# Tuning a minibinder against a PqqD family chaperone

The target is a PqqD family peptide modification chaperone from the TACK group.

Target sequence: MRLFRRKKQEPTISREQLYAARPVRNPYLKWERKEGGEVVISVPRDRSRKANVLAKLSNLPEYRQVQLDKIGGEVWMYCDGTRTFKDVMEILQERHRLSGRESEISLSLYMRKLMEKKFLALMVLGEKKESL

Starting binder: QSEAERERERIREIARELRAQGKDVNMLVIMAEEEEEEEEEEEEFPVNAYDINDDNFDDLMERLFLENIPDDDDDDVIDAGSFRFLRQIARLLQ

The two are predicted to dock like this:
Amino acid sequence: MRLFRRKKQEPTISREQLYAARPVRNPYLKWERKEGGEVVISVPRDRSRKANVLAKLSNLPEYRQVQLDKIGGEVWMYCDGTRTFKDVMEILQERHRLSGRESEISLSLYMRKLMEKKFLALMVLGEKKESL
Amino acid sequence: QSEAERERERIREIARELRAQGKDVNMLVIMAEEEEEEEEEEEEFPVNAYDINDDNFDDLMERLFLENIPDDDDDDVIDAGSFRFLRQIARLLQ
């Protein structure tokens, strides 16, 4: 699947490949689910020598916190590689009364945002599989 | 850490199982301008797919997930901003 815009070429990933793709959380991030269902991710600050010096001078904590809301945290919990994009779409459709189109668009946009922050990646299958 | 190892191993086993079924398995990520994860270009983020196999798995996981985490000042909440879009899309689909 192409998570970009502007390059209106045919997707390198078909809808079938997207649906079978498996979102996986960045395993090196620590996170905690809050009582209300939100998730707080502890993201380390840049550990380079230059960034460490700036952090010391600025009294910045070594980690910053990013919070996912209740629905976003729900999706985060599903992104352990055991569920496909389609599986998560179907859960959202049922729990939040979304059409298939609504859930696909919303989930794609949300996952793109997480991928831009390096919180998530998609494990995608090639097109070698016959569609018979 | 042990939790990070467990998640890495889960990913490894899933990829291994899928490859055993004869599938090509790739990890799809968003790249910045030259796919070096520079953040100077905000438009048209290209995506890259990285083949996963037993030989490159450990190096790949570190490159994709441990290195290059953006360190911006956005300590904000990723919340209804994503799913606020749900409501806007629902209105547009009416």

All the structures and binding effects we discuss are computed, and none has been measured.

## 1. I11V, M27W and L64D

We begin with three binder residues: I11 rests on target V24 and P27, M27 lies against target V24, A121 and M123, and L64 grazes target K118. With I11V, M27W and L64D, predicted affinity decreases. W27 adds target L122, but V11 lets go of P27 and the binder shifts, loosening its first helix from target P27 and Y28. That loosening may be the cost. We keep the starting design as the parent.

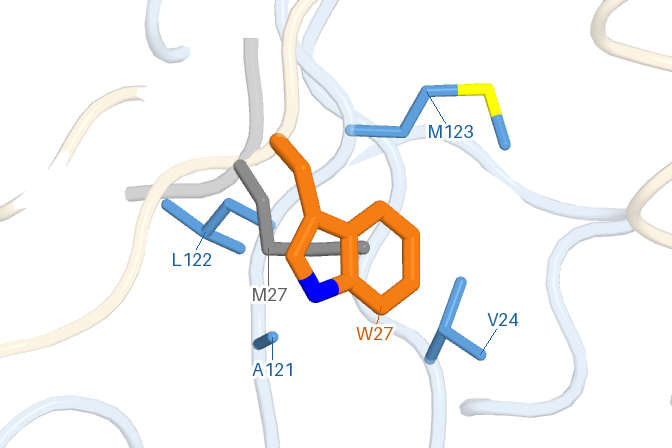
M27W beside target V24, A121, L122 and M123, with the old side chain gray, the new one orange and target residues blue. The close-ups each come from a single predicted structure, whose polar contacts are dashed; the text follows the consensus of the predictions, so the two can differ.

## 2. E44K, I69Y and F85M

Binder I69 leans on target P44, while E44 and F85 contribute little or no contact. Together, E44K, I69Y and F85M are predicted to be harmless. Y69 hydrogen-bonds to target N26 and reaches L29, V43 and K118, but binder D71 loses its hold on target R45 and D46, perhaps cancelling the gain. The parent stays.

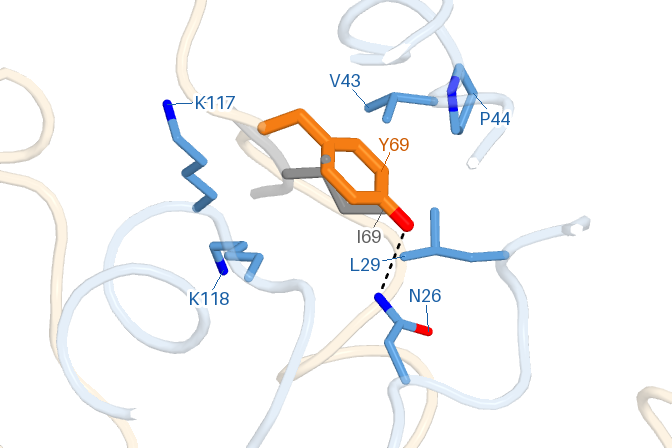
I69Y with target N26, L29, V43, P44 and K118.

## 3. R10M, I30A and A80L

Binder R10 sits near a like charge, target R25. I30 contacts target R112, M115 and E116, and the backbone of A80 bonds to target D69. R10M, I30A and A80L leave predicted affinity about level. The charge pairing disappears and L80 finds target I71, G72, V75 and Y110, but A30 gives up R112, and binder F83 and L86 lose packing. This looks like an even trade.

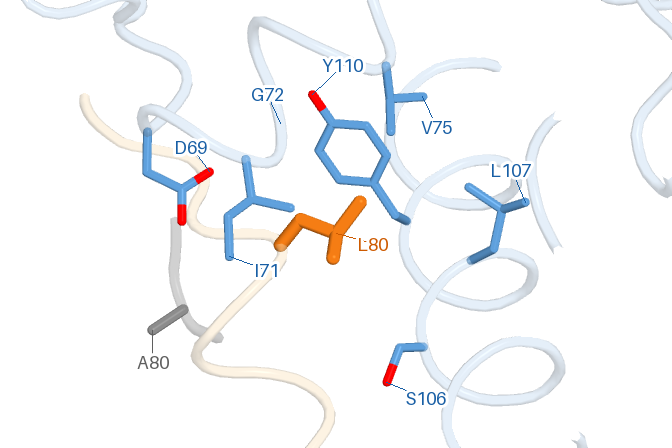
A80L near target D69, I71, V75 and Y110, with the old binder overlaid on the new pose.

## 4. E37D, D72S and L93N

These binder positions are peripheral: E37 has no lasting contact, D72 brushes target R64 and K117, and L93 brushes target R101. E37D, D72S and L93N are computed to be neutral. S72 gains only a backbone hydrogen bond to R64, so there is probably little at stake.

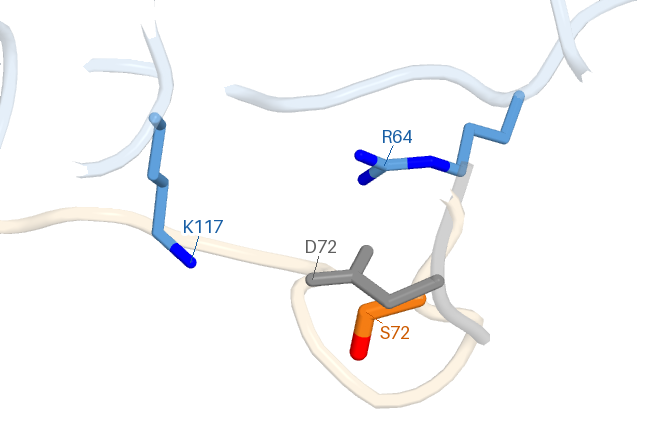
D72S with target R64 and K117.

## 5. K23M, F65L and I69W

Binder K23 lies on target L125 and I69 on target P44, while F65 spreads across target N26, P27, Y28 and A121. The combination K23M, F65L and I69W is expected to reduce affinity. M23 keeps its contact, and W69 packs much as the tolerated tyrosine did. Suspicion therefore falls on L65, which no longer reaches P27 or A121, though nothing isolates it.

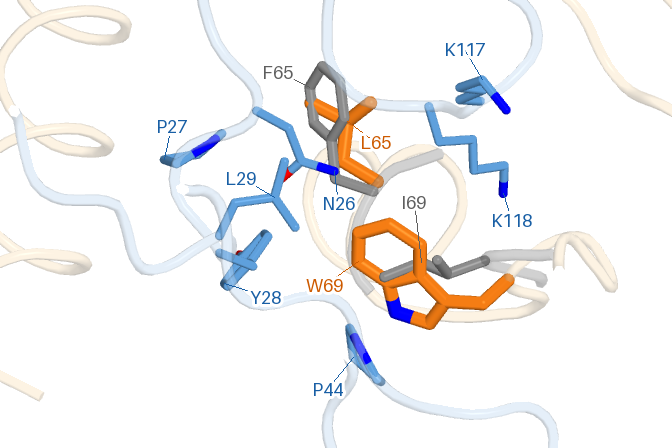
F65L and I69W around target N26, P27, Y28, L29 and P44.

## 6. K23Y, N26F and L28V

Now consider the binder's first strand. K23 touches target L125, while N26 and L28 pair through their backbones with target V124 and L122, and L28 also packs against target I13, L122 and V124. With K23Y, N26F and L28V, predicted affinity increases. The pairing survives, Y23 adds target K128, F26 covers target G126, and binder G22 bonds to the backbone of target K129. Aromatic and beta-branched residues suit strands, so the three may stabilize a longer pairing. This variant becomes the parent.

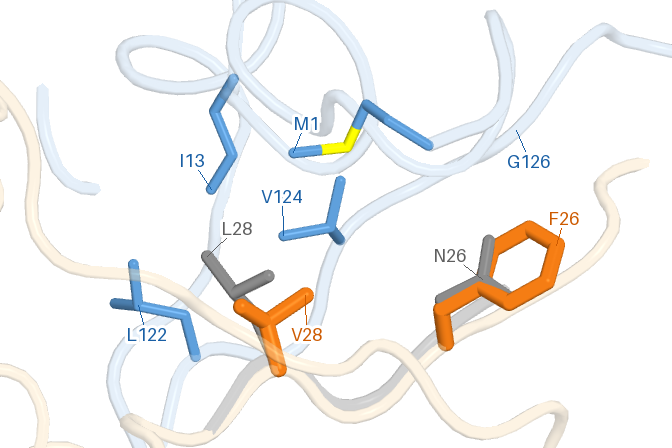
L28V and N26F along target I13, L122, V124 and G126.

## 7. I14L, F26L and E62D

In the new parent, I14 meets target G81 and M123, F26 covers target G126, and E62 skims target Y28. I14L, F26L and E62D are predicted to be harmless. L14 adds target R22 and D62 hydrogen-bonds to Y28. L26 loses G126 but keeps its backbone bond, suggesting that the ring is dispensable. The parent is unchanged.

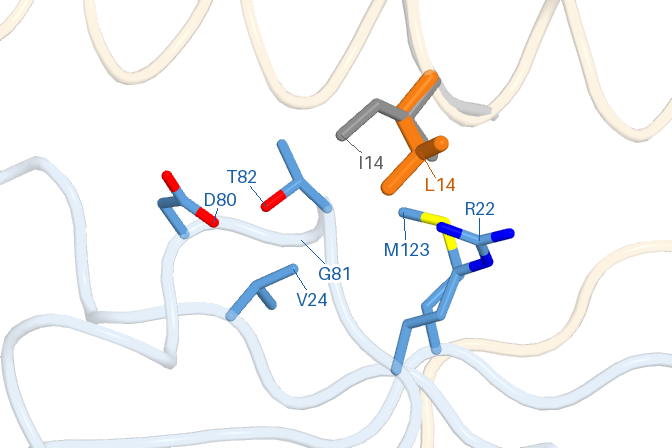
I14L among target R22, G81 and M123.

## 8. E3A, I69T and D72E

Binder E3 has no stable partner, I69 rests on target P44, and D72 is barely within reach of target R64 and K117. Predicted affinity holds steady with E3A, I69T and D72E. T69 retains only a light touch and binder P70 loses its contacts, while E72 bonds to the backbone of target D46. This loop seems able to exchange contacts cheaply.

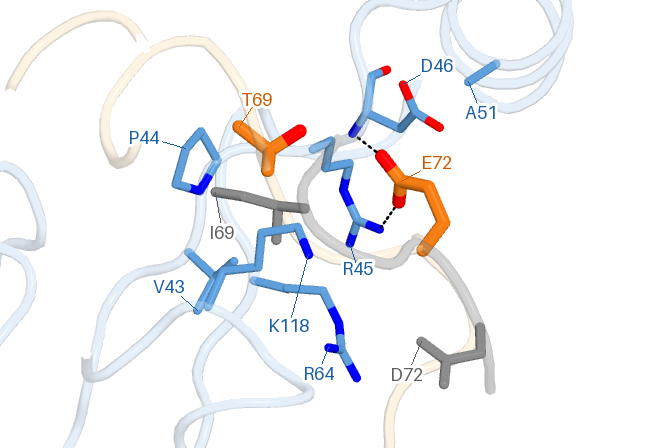
I69T and D72E near target P44, D46 and R64.

## 9. F65V, A80Q and Q94T

We return to binder F65, on target N26, P27, Y28 and A121. A80 bonds to target D69 and touches I71 and Y110, and Q94 grazes target R101. F65V, A80Q and Q94T are computed to be unfavorable. V65 keeps only N26, and Q80 loses both its hydrogen bond and its packing. Either the missing ring or a polar group beside a hydrophobic patch could be responsible.

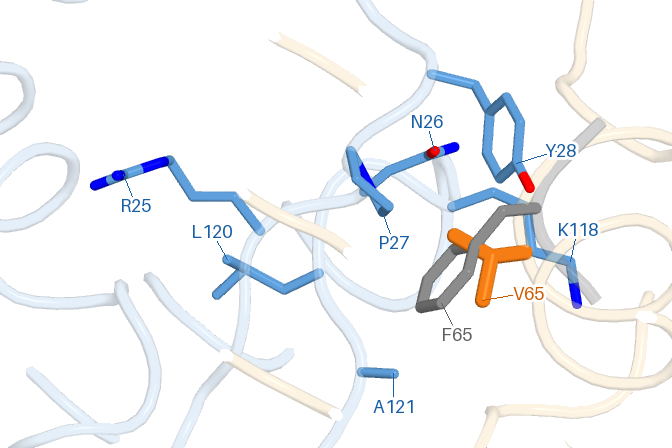
F65V facing target N26, P27, Y28 and A121.

## 10. F26I, M27L and V28L

Along the binder strand, F26 contacts target G126, M27 target V24, A121 and M123, and V28 target I13 and V124. F26I, M27L and V28L are expected to leave affinity much the same. I26 drops G126 and L27 drops V24, but the backbone bonds persist. Similar hydrophobic residues appear interchangeable here.

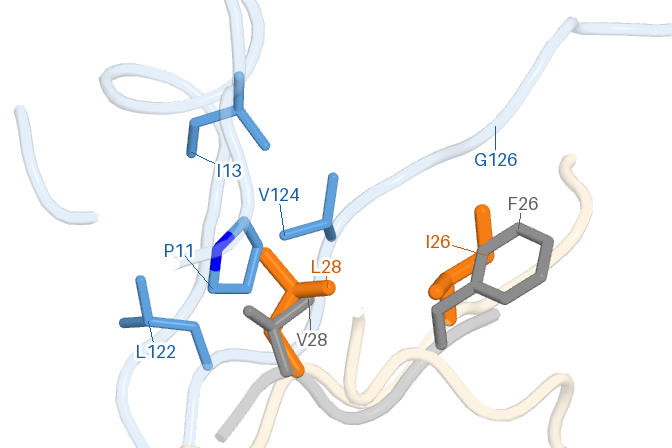
V28L and F26I beside target I13, L122, V124 and G126.

## 11. V25Y, E40H and E44M

Binder V25 sits on target M123, E44 touches target T12, and E40 has no regular contact. V25Y, E40H and E44M are predicted to be very harmful. Y25 adds target L125, but binder M27 loses target A121, M44 nearly leaves T12, and binder D76 unpairs from target Q67. Tyrosine may crowd the strand, although these contacts do not fully explain so large a drop.

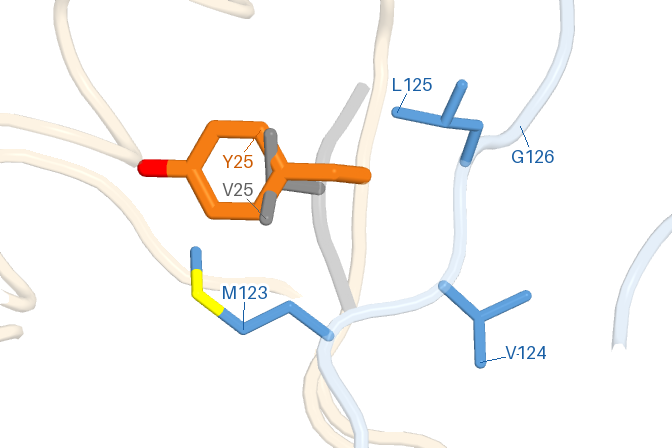
V25Y against target M123 and L125.

## 12. R8Q, G22A and A80Y

Binder R8 touches target P27 and hydrogen-bonds to Y28, G22 pairs with target K129, and A80 meets target D69, I71 and Y110. R8Q, G22A and A80Y are computed to be neutral. Y80 extends to target V75, L92, S106 and L107, and A22 adds target K128. However, Q8 loses Y28 and binder I11 loses P27, which may offset those gains. We retain the parent.

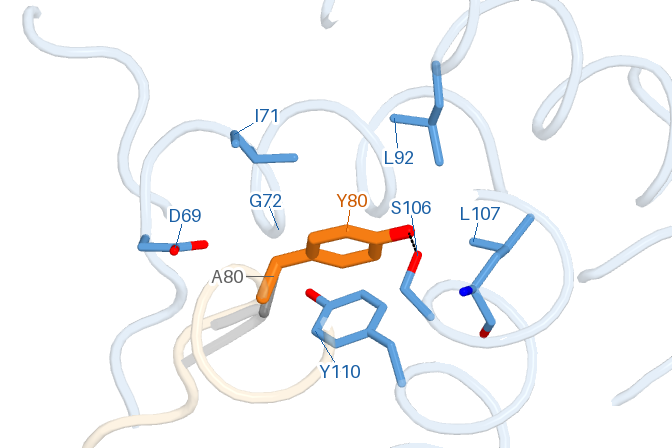
A80Y among target I71, L92, S106, L107 and Y110.

## 13. E3K, L18F and I78N

Binder E3 is unengaged and L18 lies on target R22 and L125. I78 nestles among target V66, L68, L114, K117 and F119, pairing with the backbone of Q67 and D69. E3K, L18F and I78N are expected to enhance affinity. K3 reaches target W31 and F18 keeps the same partners, yet N78 has no lasting contact. The loop rearranges, with binder G81 pairing with D69 and binder D73 forming a salt bridge to target R45. These may compensate, but no single mutation can claim the credit. All three carry forward.

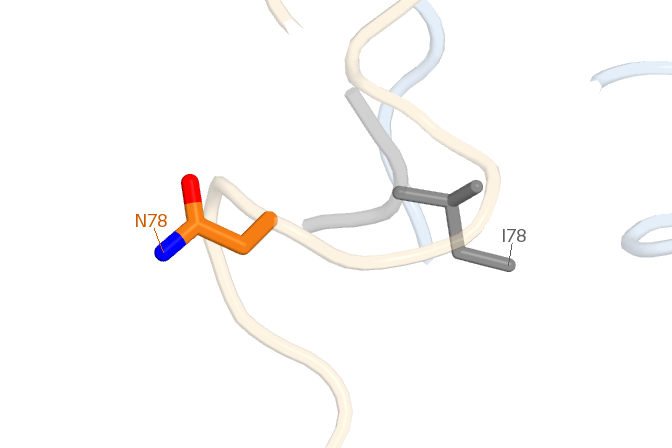
I78N, with the old binder overlaid on the new pose and no target residue near enough to draw.

## 14. F26L, D71E and D79R

Binder F26 covers target G126, D71 contacts target R45 and D46 and forms a salt bridge with R64, and D79 brushes target K113. With F26L, D71E and D79R, predicted affinity hardly moves. L26 again loses G126, E71 loses the bridge, and R79 finds no partner. Binder V77 and N78 pick up contacts, so the loop probably adapts. The parent stands.

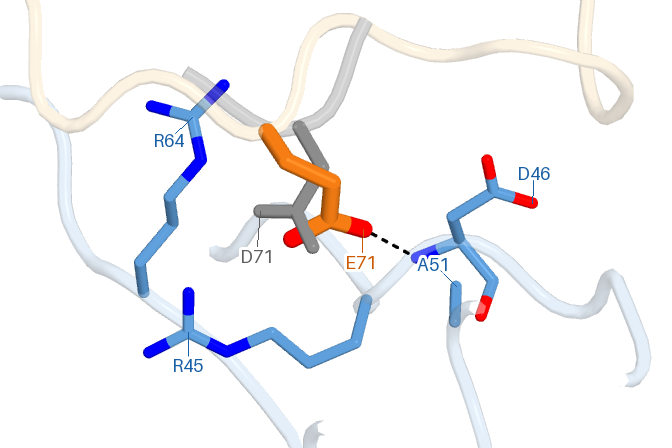
D71E near target R45, D46 and R64.

## 15. A15F, F65E and Q94K

Binder A15 skims target M123, F65 covers target N26, P27, Y28 and A121, and Q94 rests on target R101. With A15F, F65E and Q94K, predicted affinity decreases sharply. F15 gains nothing, K94 leaves R101, and E65 keeps only Y28, losing even the backbone bond to N26. A carboxylate is likely a poor substitute for a ring on this largely nonpolar surface.

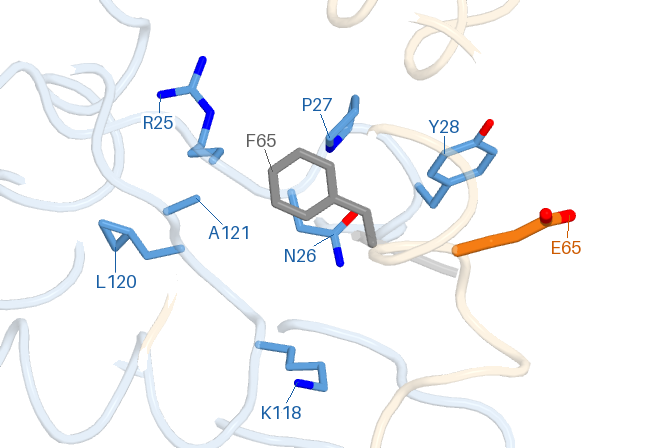
F65E beside target N26, P27, Y28 and A121.

## 16. I30A, E43L and L86A

Binder I30 touches target R112, M115 and E116, L86 touches target L109 and Y110, and E43 has no steady partner. I30A, E43L and L86A are predicted to be helpful. A30 releases R112, L43 grazes target I105 and S108, and A86 settles on target S106 and Y110. Binder F45 gains target M115 and binder F83 gains target L98, so smaller side chains may let their neighbors seat better. I30A also appeared in a neutral variant, so we cannot single it out. We adopt all three.

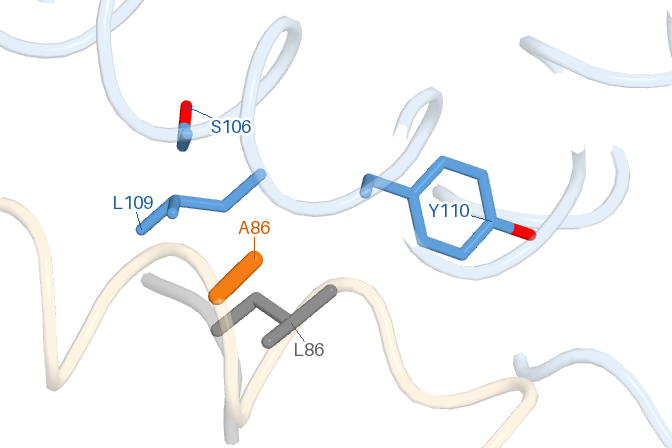
L86A against target S106, L109 and Y110.

## What this target wants

The best design combines the mutations of variants 6, 13 and 16, and its predicted affinity is far above that of the start.

Final binder: QSKAERERERIREIAREFRAQGYDVFMVVAMAEEEEEEEEEELEFPVNAYDINDDNFDDLMERLFLENIPDDDDDDVNDAGSFRFARQIARLLQ

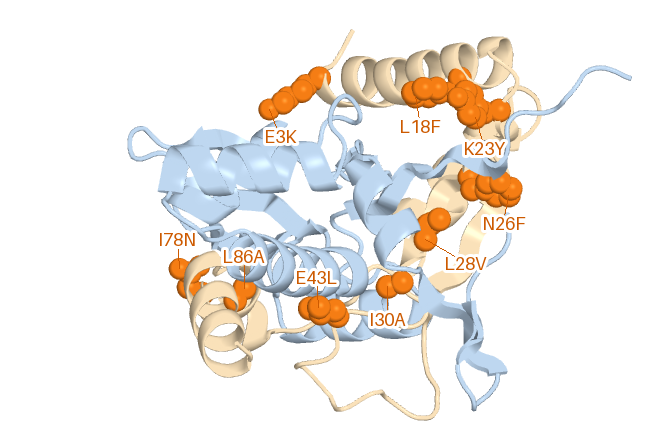
The whole final complex, with the target pale blue, the binder pale orange and the changed side chains as orange spheres.

The predictions favor a binder strand paired with target L122 through K129, with Y23 near its start, a compact V25, and hydrophobic residues at 26 to 28. They also favor F65 over target N26, P27, Y28 and A121, since every variant replacing it fares worse, though always alongside other mutations. The first helix supports that patch through binder R8 and I11.

On the target's helical face, the best model places binder F83 among target I71, V75, L92, L98, L107 and Y110, with a small A86 nearby. The binder's acidic loop meets target R45, R64 and K117, but tolerates exchanging individual contacts.

The predictions argue against a smaller or charged residue at binder position 65 and, more tentatively, against large aromatics at 25 and 27 or glutamine at 80. Above all, they favor preserving the strand pairing and the F65 patch over simply adding contacts.